# Fitting a nanobody to a DUF3718 domain

This site asks a binder to cover a small hydrophobic patch while satisfying the acidic, basic and amide groups around it, which are costly to bury without partners. The target is a DUF3718 domain-containing protein from Pseudidiomarina, and the binder is a nanobody. All structures and changes in binding here are computed, not measured.

Target: MLLLAAIGTLLPITPVSAQALSGTDELALVFCTYVRDNDSNRLRSKLRAERLRMRDIYSSVRCNDSSLIQFALRHKSYDIGRYIASSVEPEDIQASGDYEWARQHQLLDNPIGQVLRARLTQ

Starting nanobody: QVQLVESGGGLVQAGGSLRLSCAASGNIRSIYLMGWYRQTPGSQRELVATILLDDGSAAGNTNYVDSVKGRFTISGDNAKNTVYLQMSSLKPEDTAVYYCNLKEPSEGGYGIDDYWGQGTQVTVSS

Predicted complex (target, then binder):
Amino acid sequence: MLLLAAIGTLLPITPVSAQALSGTDELALVFCTYVRDNDSNRLRSKLRAERLRMRDIYSSVRCNDSSLIQFALRHKSYDIGRYIASSVEPEDIQASGDYEWARQHQLLDNPIGQVLRARLTQ
Amino acid sequence: QVQLVESGGGLVQAGGSLRLSCAASGNIRSIYLMGWYRQTPGSQRELVATILLDDGSAAGNTNYVDSVKGRFTISGDNAKNTVYLQMSSLKPEDTAVYYCNLKEPSEGGYGIDDYWGQGTQVTVSS
Repeated sequence: MLLLAAIGTLLPITPVSAQALSGTDELALVFCTYVRDNDSNRLRSKLRAERLRMRDIYSSVRCNDSSLIQFALRHKSYDIGRYIASSVEPEDIQASGDYEWARQHQLLDNPIGQVLRARLTQ
Repeated sequence: QVQLVESGGGLVQAGGSLRLSCAASGNIRSIYLMGWYRQTPGSQRELVATILLDDGSAAGNTNYVDSVKGRFTISGDNAKNTVYLQMSSLKPEDTAVYYCNLKEPSEGGYGIDDYWGQGTQVTVSS
């Protein structure tokens, strides 16, 4: 009785969470660099190699205090920024505050801003 | 190539403080991850702290192993390509060789290049 309850509640969850946390720094290094360099091809290739989608990592990968979309806007990385903004869920864009952040910094008049506006009607 | 030079290690009493420094030189990209790892004989090298360094930001993302949270602080000086580890409330179990690490995306492919310093000994006596 007691052995079954202890086994069922402790083993499957903890080690996976620890690995995900340690990998986030290397993901931030790679994705923030690709965004700064406007290198959409390397970002897409890295996602394929890791079997990840943008929606899997968008909320957890920050370029310091910036989301990937905000970082792309700051660096005028319009190719990769359009790809990211088209690939993430509208809910994650809203949760990150990306549209309002871009509006406040007067960074909506660009190709990324066009995608952000389009995603607000979804 | 990137070269890393550590300094600031030494012998300290339990409860004391030390400040480690790591200066990076060579051809460094605009975004890189620096950190401190430590190793005792017979064990694998353990992450201590990391900081993401970005030429457009005053503050970097930091990460710490749980055993040092609240006692150690990593910080960076982007102008000097240097990171610091302020270690406070030191314990005998913090005794190790401390290694500086720099990671950056490879120029070709999709990998990460790792660079390591030679290490600096930290010894905490009880």

Numbering is sequential along each chain, with no antibody scheme. Each trial modifies the template, meaning the best nanobody so far. Target residues are always identified as such.

## Trial 1: A59D/Y110K

A59D/Y110K ranks far lower than the starting design. In the template, A59 in CDR2 grazes target N64, while Y110 in CDR3 rests on target S45 and makes a backbone hydrogen bond to target K46. The variant has no reliable pose, and neither substitution can be blamed separately.

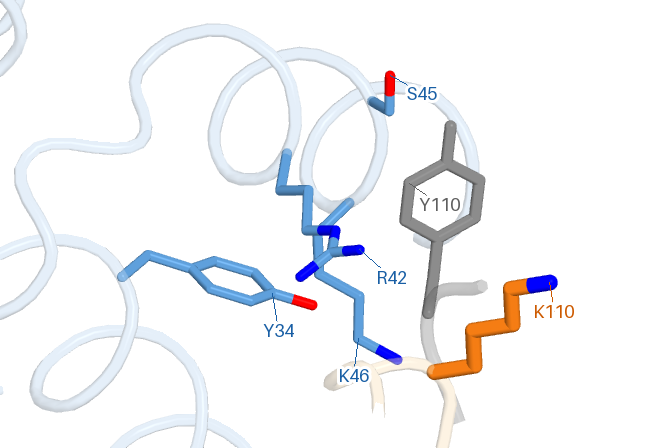
Y110K, with the old side chain gray, the new one orange, and target Y34, R42, S45 and K46 blue. The close-ups each come from a single predicted structure, whose polar contacts are dashed; a bond that most other predictions lack is treated as absent in the text.

## Trial 2: D54E

D54E is a better predicted binder and becomes the template. The CDR2 aspartate lies against target F71. Glutamate keeps that contact and adds a salt bridge to target R36 and hydrogen bonds to target N64 and H75. One extra methylene apparently brings the same charge within reach of these partners, outweighing losses that include the salt bridge from R29 to target D37.

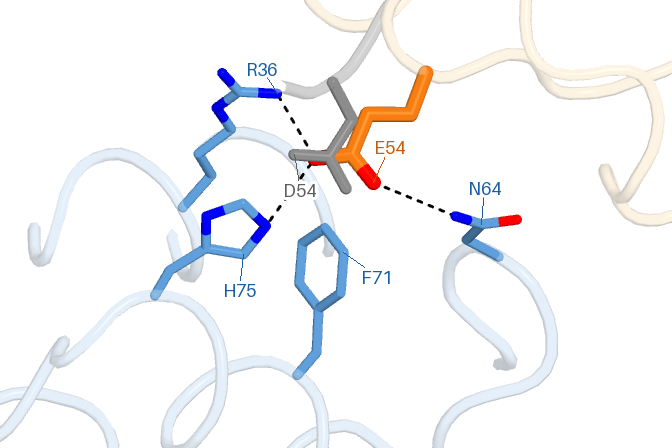
D54E with target R36, N64, F71 and H75.

## Trial 3: L52F/Y110D

L52F/Y110D comes out ahead in the prediction, and both substitutions are kept. In CDR2, leucine touches target A28 and L29, whereas phenylalanine reaches target C32, C63 and N64. D110 gives up the tyrosine's packing against target R42 and S45 for glancing contacts. The ring may fill the space between helix and loop better, and aspartate may suit nearby target K46, but their effects are not separated.

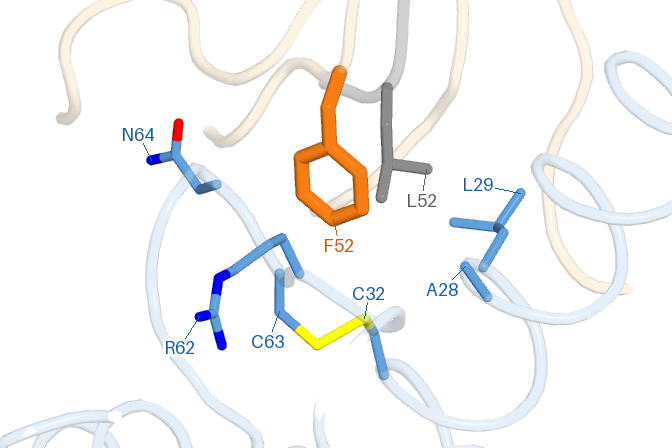
L52F with target A28, L29, C32, C63 and N64.

## Trial 4: G108F

G108F is predicted to be tolerated, ranking about level, and the template stays. The CDR3 glycine's backbone hydrogen bond to target R42 disappears, and the ring finds no lasting partner. That bond therefore seems dispensable here.

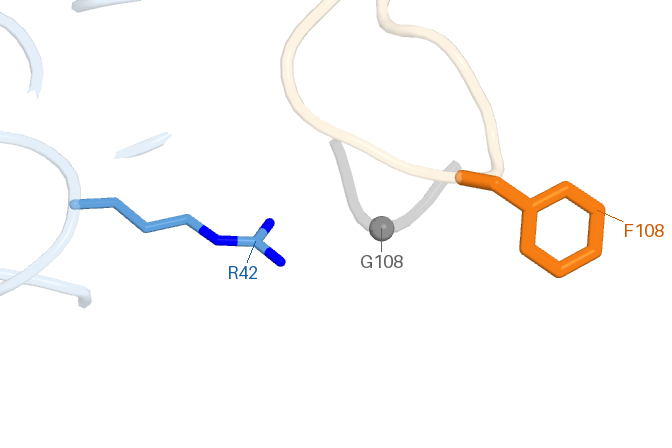
G108F with target R42.

## Trial 5: L33E/F52L

L33E/F52L is predicted to be severely damaging, with no dependable pose. L33 in CDR1 sits against target D25 and L29, so glutamate would probably crowd one carboxylate against another. F52L also removes the ring covering target C32 and C63, and either change could contribute.

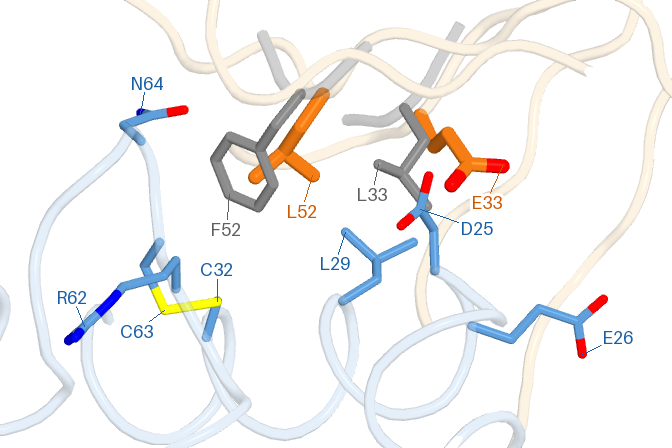
L33E/F52L with target D25, E26, L29, C32 and C63.

## Trial 6: Y32D/A59V

Y32D/A59V falls far behind in the prediction, and the complex cannot be modelled with confidence. Y32 in CDR1 only brushes target L29, as A59 does target N64. Such light contacts do not explain the loss, though altered loop conformations might.

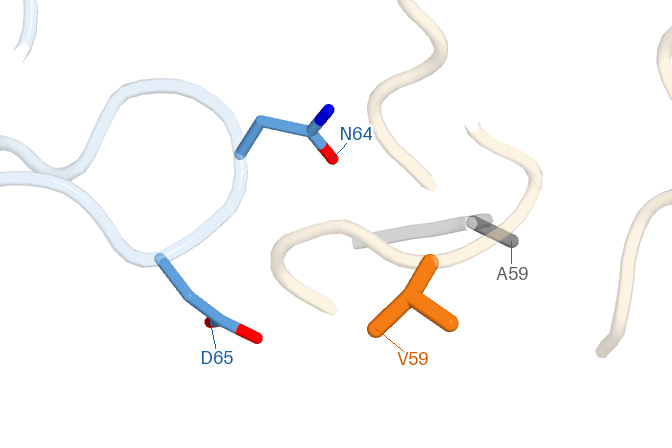
A59V with target N64 and D65.

## Trial 7: L33Y

L33Y is a far poorer predicted binder. Tyrosine still meets target L29 but loses leucine's contact with target D25. A long, flat ring may fit badly where a compact aliphatic group lies against the helix.

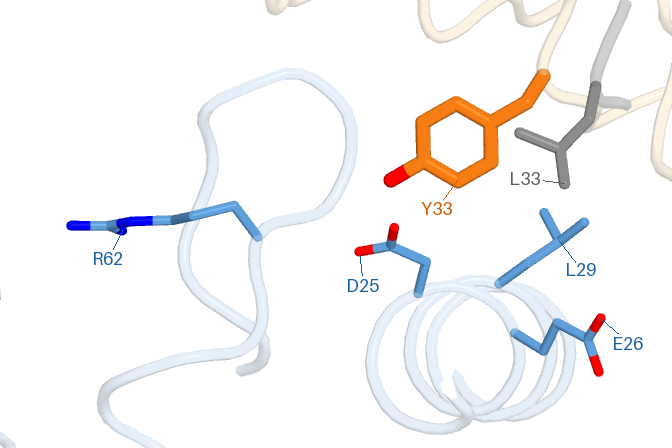
L33Y with target D25, E26, L29 and R62.

## Trial 8: S57A/G108F

S57A/G108F ranks much lower. S57 in CDR2 lightly touches target N64 and R74, and alanine grazes only the former. F108 again lacks the bond to target R42. Elsewhere, hydrogen bonds vanish from T50 to target D25 and from A58 and N61 to target N64. Since G108F alone is tolerated, suspicion falls on S57A or the combination, perhaps because the hydroxyl helps organize CDR2.

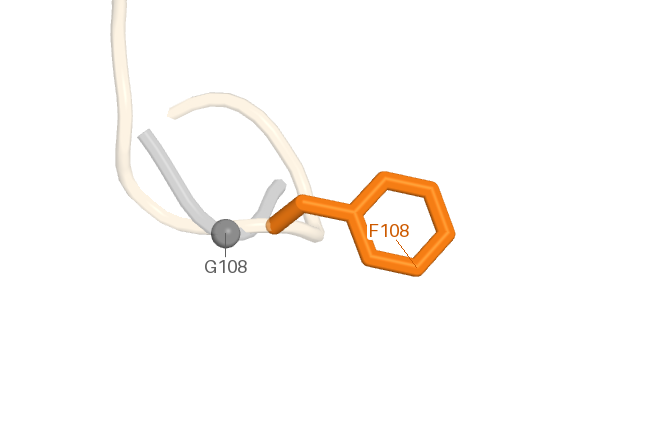
G108F, with the old binder laid onto the new pose.

## Trial 9: L33I/F52G

The prediction puts L33I/F52G far behind, without a trustworthy pose. Glycine deletes the side chain covering target C32, C63 and N64, while isoleucine moves a branch beside target D25 and L29. A cavity at position 52 is a plausible cause, though it is not tested alone.

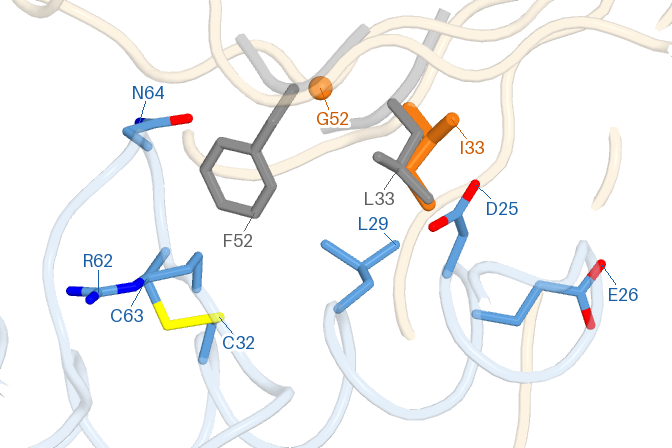
L33I/F52G with target D25, L29, C32, C63 and N64.

## Trial 10: I31G/Y32F

I31G/Y32F is predicted to be highly damaging, and no convincing complex emerges. I31 in CDR1 covers target L29, C32 and T33, which glycine cannot do. Y32 hardly meets the target, but losing its hydroxyl could matter within the nanobody.

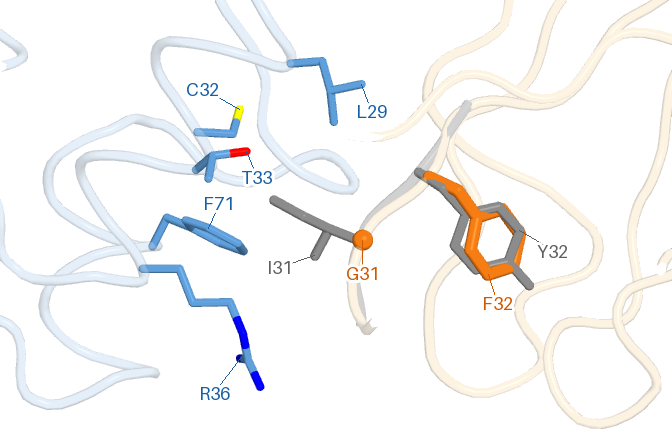
I31G/Y32F laid onto the earlier design's pose, with target L29, C32, T33, R36 and F71.

## Trial 11: I31L/I112V

I31L/I112V ranks higher and is carried forward. L31 retains target C32 and T33 while exchanging target L29 for R36 and F71. In CDR3, the smaller V112 keeps target E26 but releases target L29 and V30. Leucine's shape may suit this patch better, although the gain belongs to the pair.

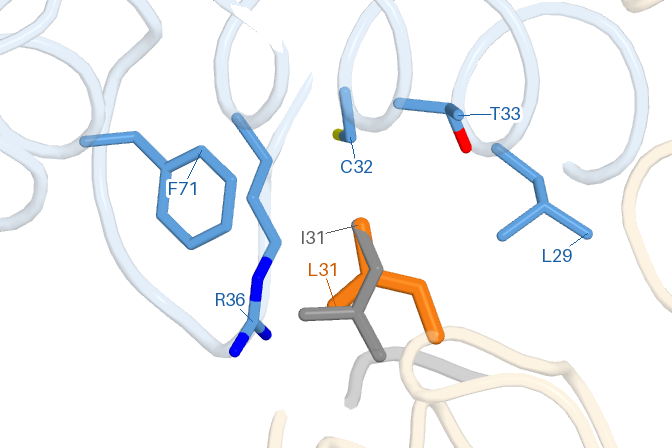
I31L with target L29, C32, T33, R36 and F71.

## Trial 12: P105H

P105H comes out behind in the prediction. The CDR3 proline lies on target L29 and T33. Histidine instead touches target V30, T33 and Y34, hydrogen bonding to the last. Meanwhile, framework L47 loses target S22 and N61 loses its bond to target N64, suggesting that the local gains disturb the wider fit.

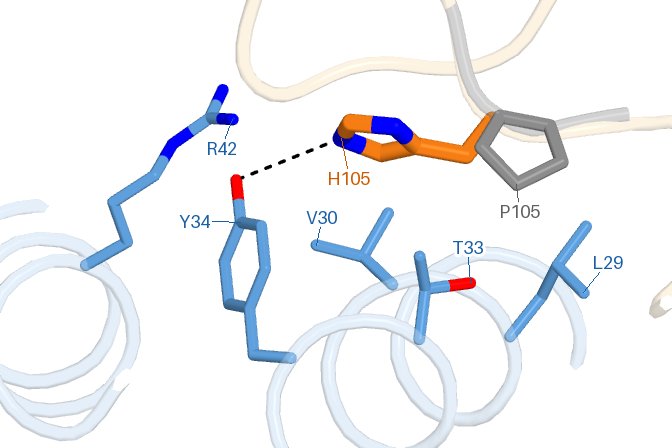
P105H with target L29, V30, T33, Y34 and R42.

## Trial 13: F52Y/E54Y

F52Y/E54Y makes a much poorer predicted binder, with no reliable pose. Replacing E54 removes the carboxylate that pairs with target R36 and R74 and hydrogen bonds to target N64 and H75. F52Y adds a hydroxyl to a ring packed among target L29, C32 and C63. Either could be costly.

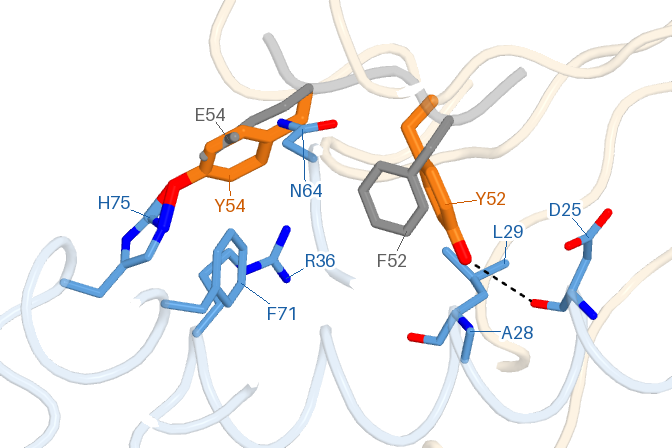
F52Y/E54Y with target L29, R36, N64, F71 and H75.

## Trial 14: A58V

A58V ranks far below the template. The CDR2 alanine bonds through its backbone to target N64, whereas valine holds no stable contact. L47 also leaves target L21 and S22. Branching close to the backbone may reshape the loop and shift the nanobody.

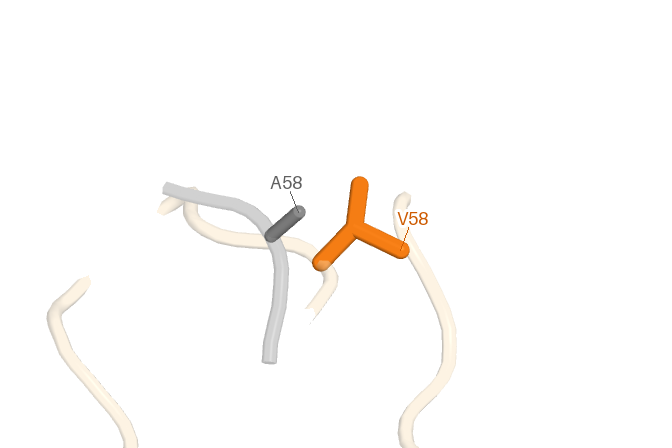
Close-up of A58V.

## Trial 15: S30G/F52M

S30G/F52M is predicted to be damaging. Position 30 in CDR1 only skims target R36 with either residue. Methionine keeps target C32 and C63 and gains target A28, but loses target L29 and N64. E54 also loses its salt bridge to target R74. A flexible chain may brace CDR2 less well than a ring, though the glycine could contribute too.

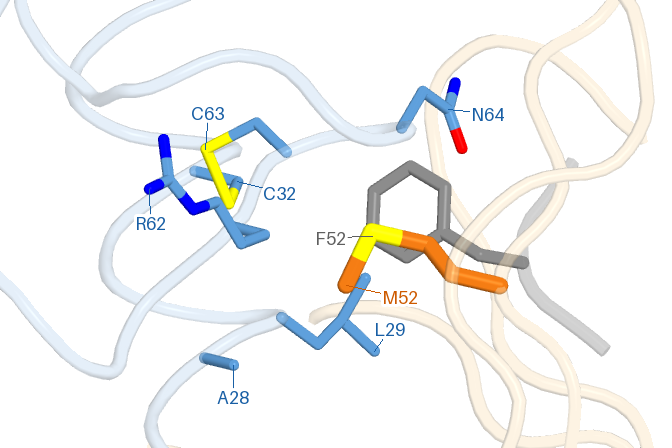
F52M with target A28, L29, C32, C63 and N64.

## Trial 16: R29N/G108S

R29N/G108S is predicted to be advantageous and becomes the template. In CDR1, R29 has no persistent partner, while asparagine hydrogen bonds to target R36 and removes a positive charge from its vicinity. S108 preserves the backbone bond to target R42. The new bond is a reasonable explanation, but neither substitution is tested alone.

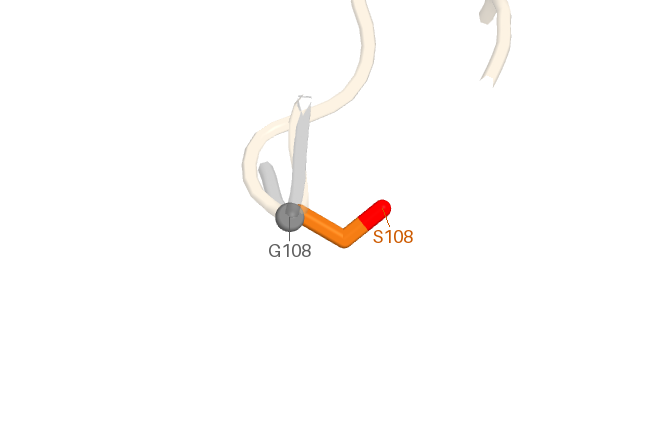
Close-up of G108S.

## Trial 17: L33Y

On the updated template, L33Y ranks lower. This time tyrosine keeps both target D25 and L29, but framework Y37 loses its hydrogen bond to target S22, and L47 separates from target L21 and S22. As in trial 7, the ring seems hard to accommodate, here at the expense of framework contacts.

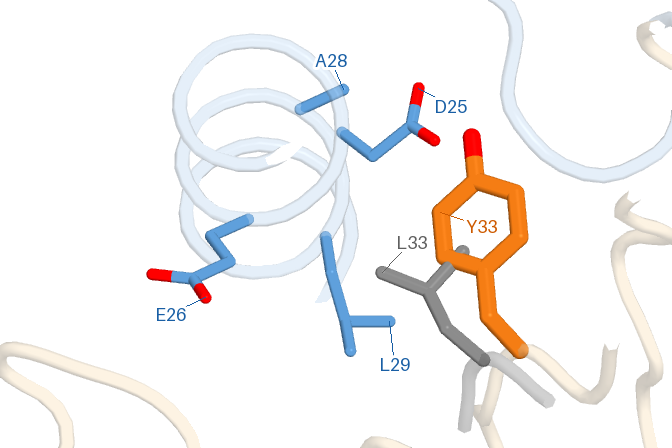
L33Y with target D25, E26, A28 and L29.

## The final design

The best design comes from trial 16. It carries R29N/I31L/L52F/D54E/G108S/Y110D/I112V and is a far better predicted binder than the start, with a confidently modelled interface.

Final nanobody: QVQLVESGGGLVQAGGSLRLSCAASGNINSLYLMGWYRQTPGSQRELVATIFLEDGSAAGNTNYVDSVKGRFTISGDNAKNTVYLQMSSLKPEDTAVYYCNLKEPSESGDGVDDYWGQGTQVTVSS

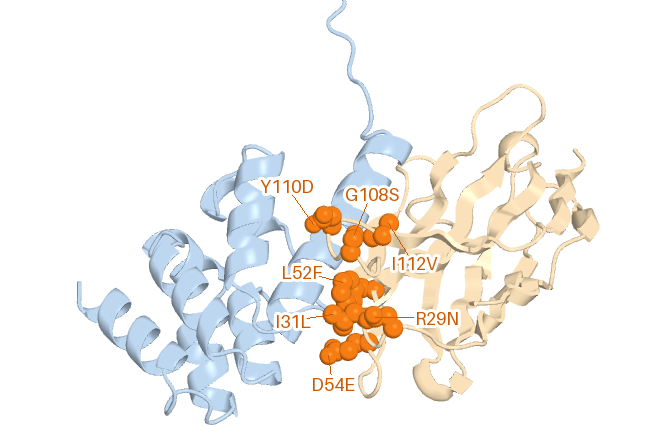
The final complex, with the target pale blue, the binder pale orange and side chains that differ from the start as orange spheres.

## What this target wants

The predictions favor a closely fitted hydrophobic center, with L31, L33, F52 and P105 covering target L29, C32, T33, C63 and F71. Shape seems to matter more than bulk: the leading designs have phenylalanine at 52, yet leucine outranks tyrosine at 33 and proline outranks histidine at 105.

Around that center, they favor polar groups that reach their partners. The clearest case is glutamate at 54, beside target N64, R74 and H75. In the final model, N29 and S30 bond to target R36, T50 and N63 bond to target D25, and K103 pairs with target E26. Framework Y37 and L47 extend the interface to target S22.

The predictions also favor keeping alanine at 58 and probably serine at 57, next to the target's N64 loop. On the weaker evidence of paired substitutions, they argue against glycine at 31 or 52, an acid at 33 and loss of the carboxylate at 54.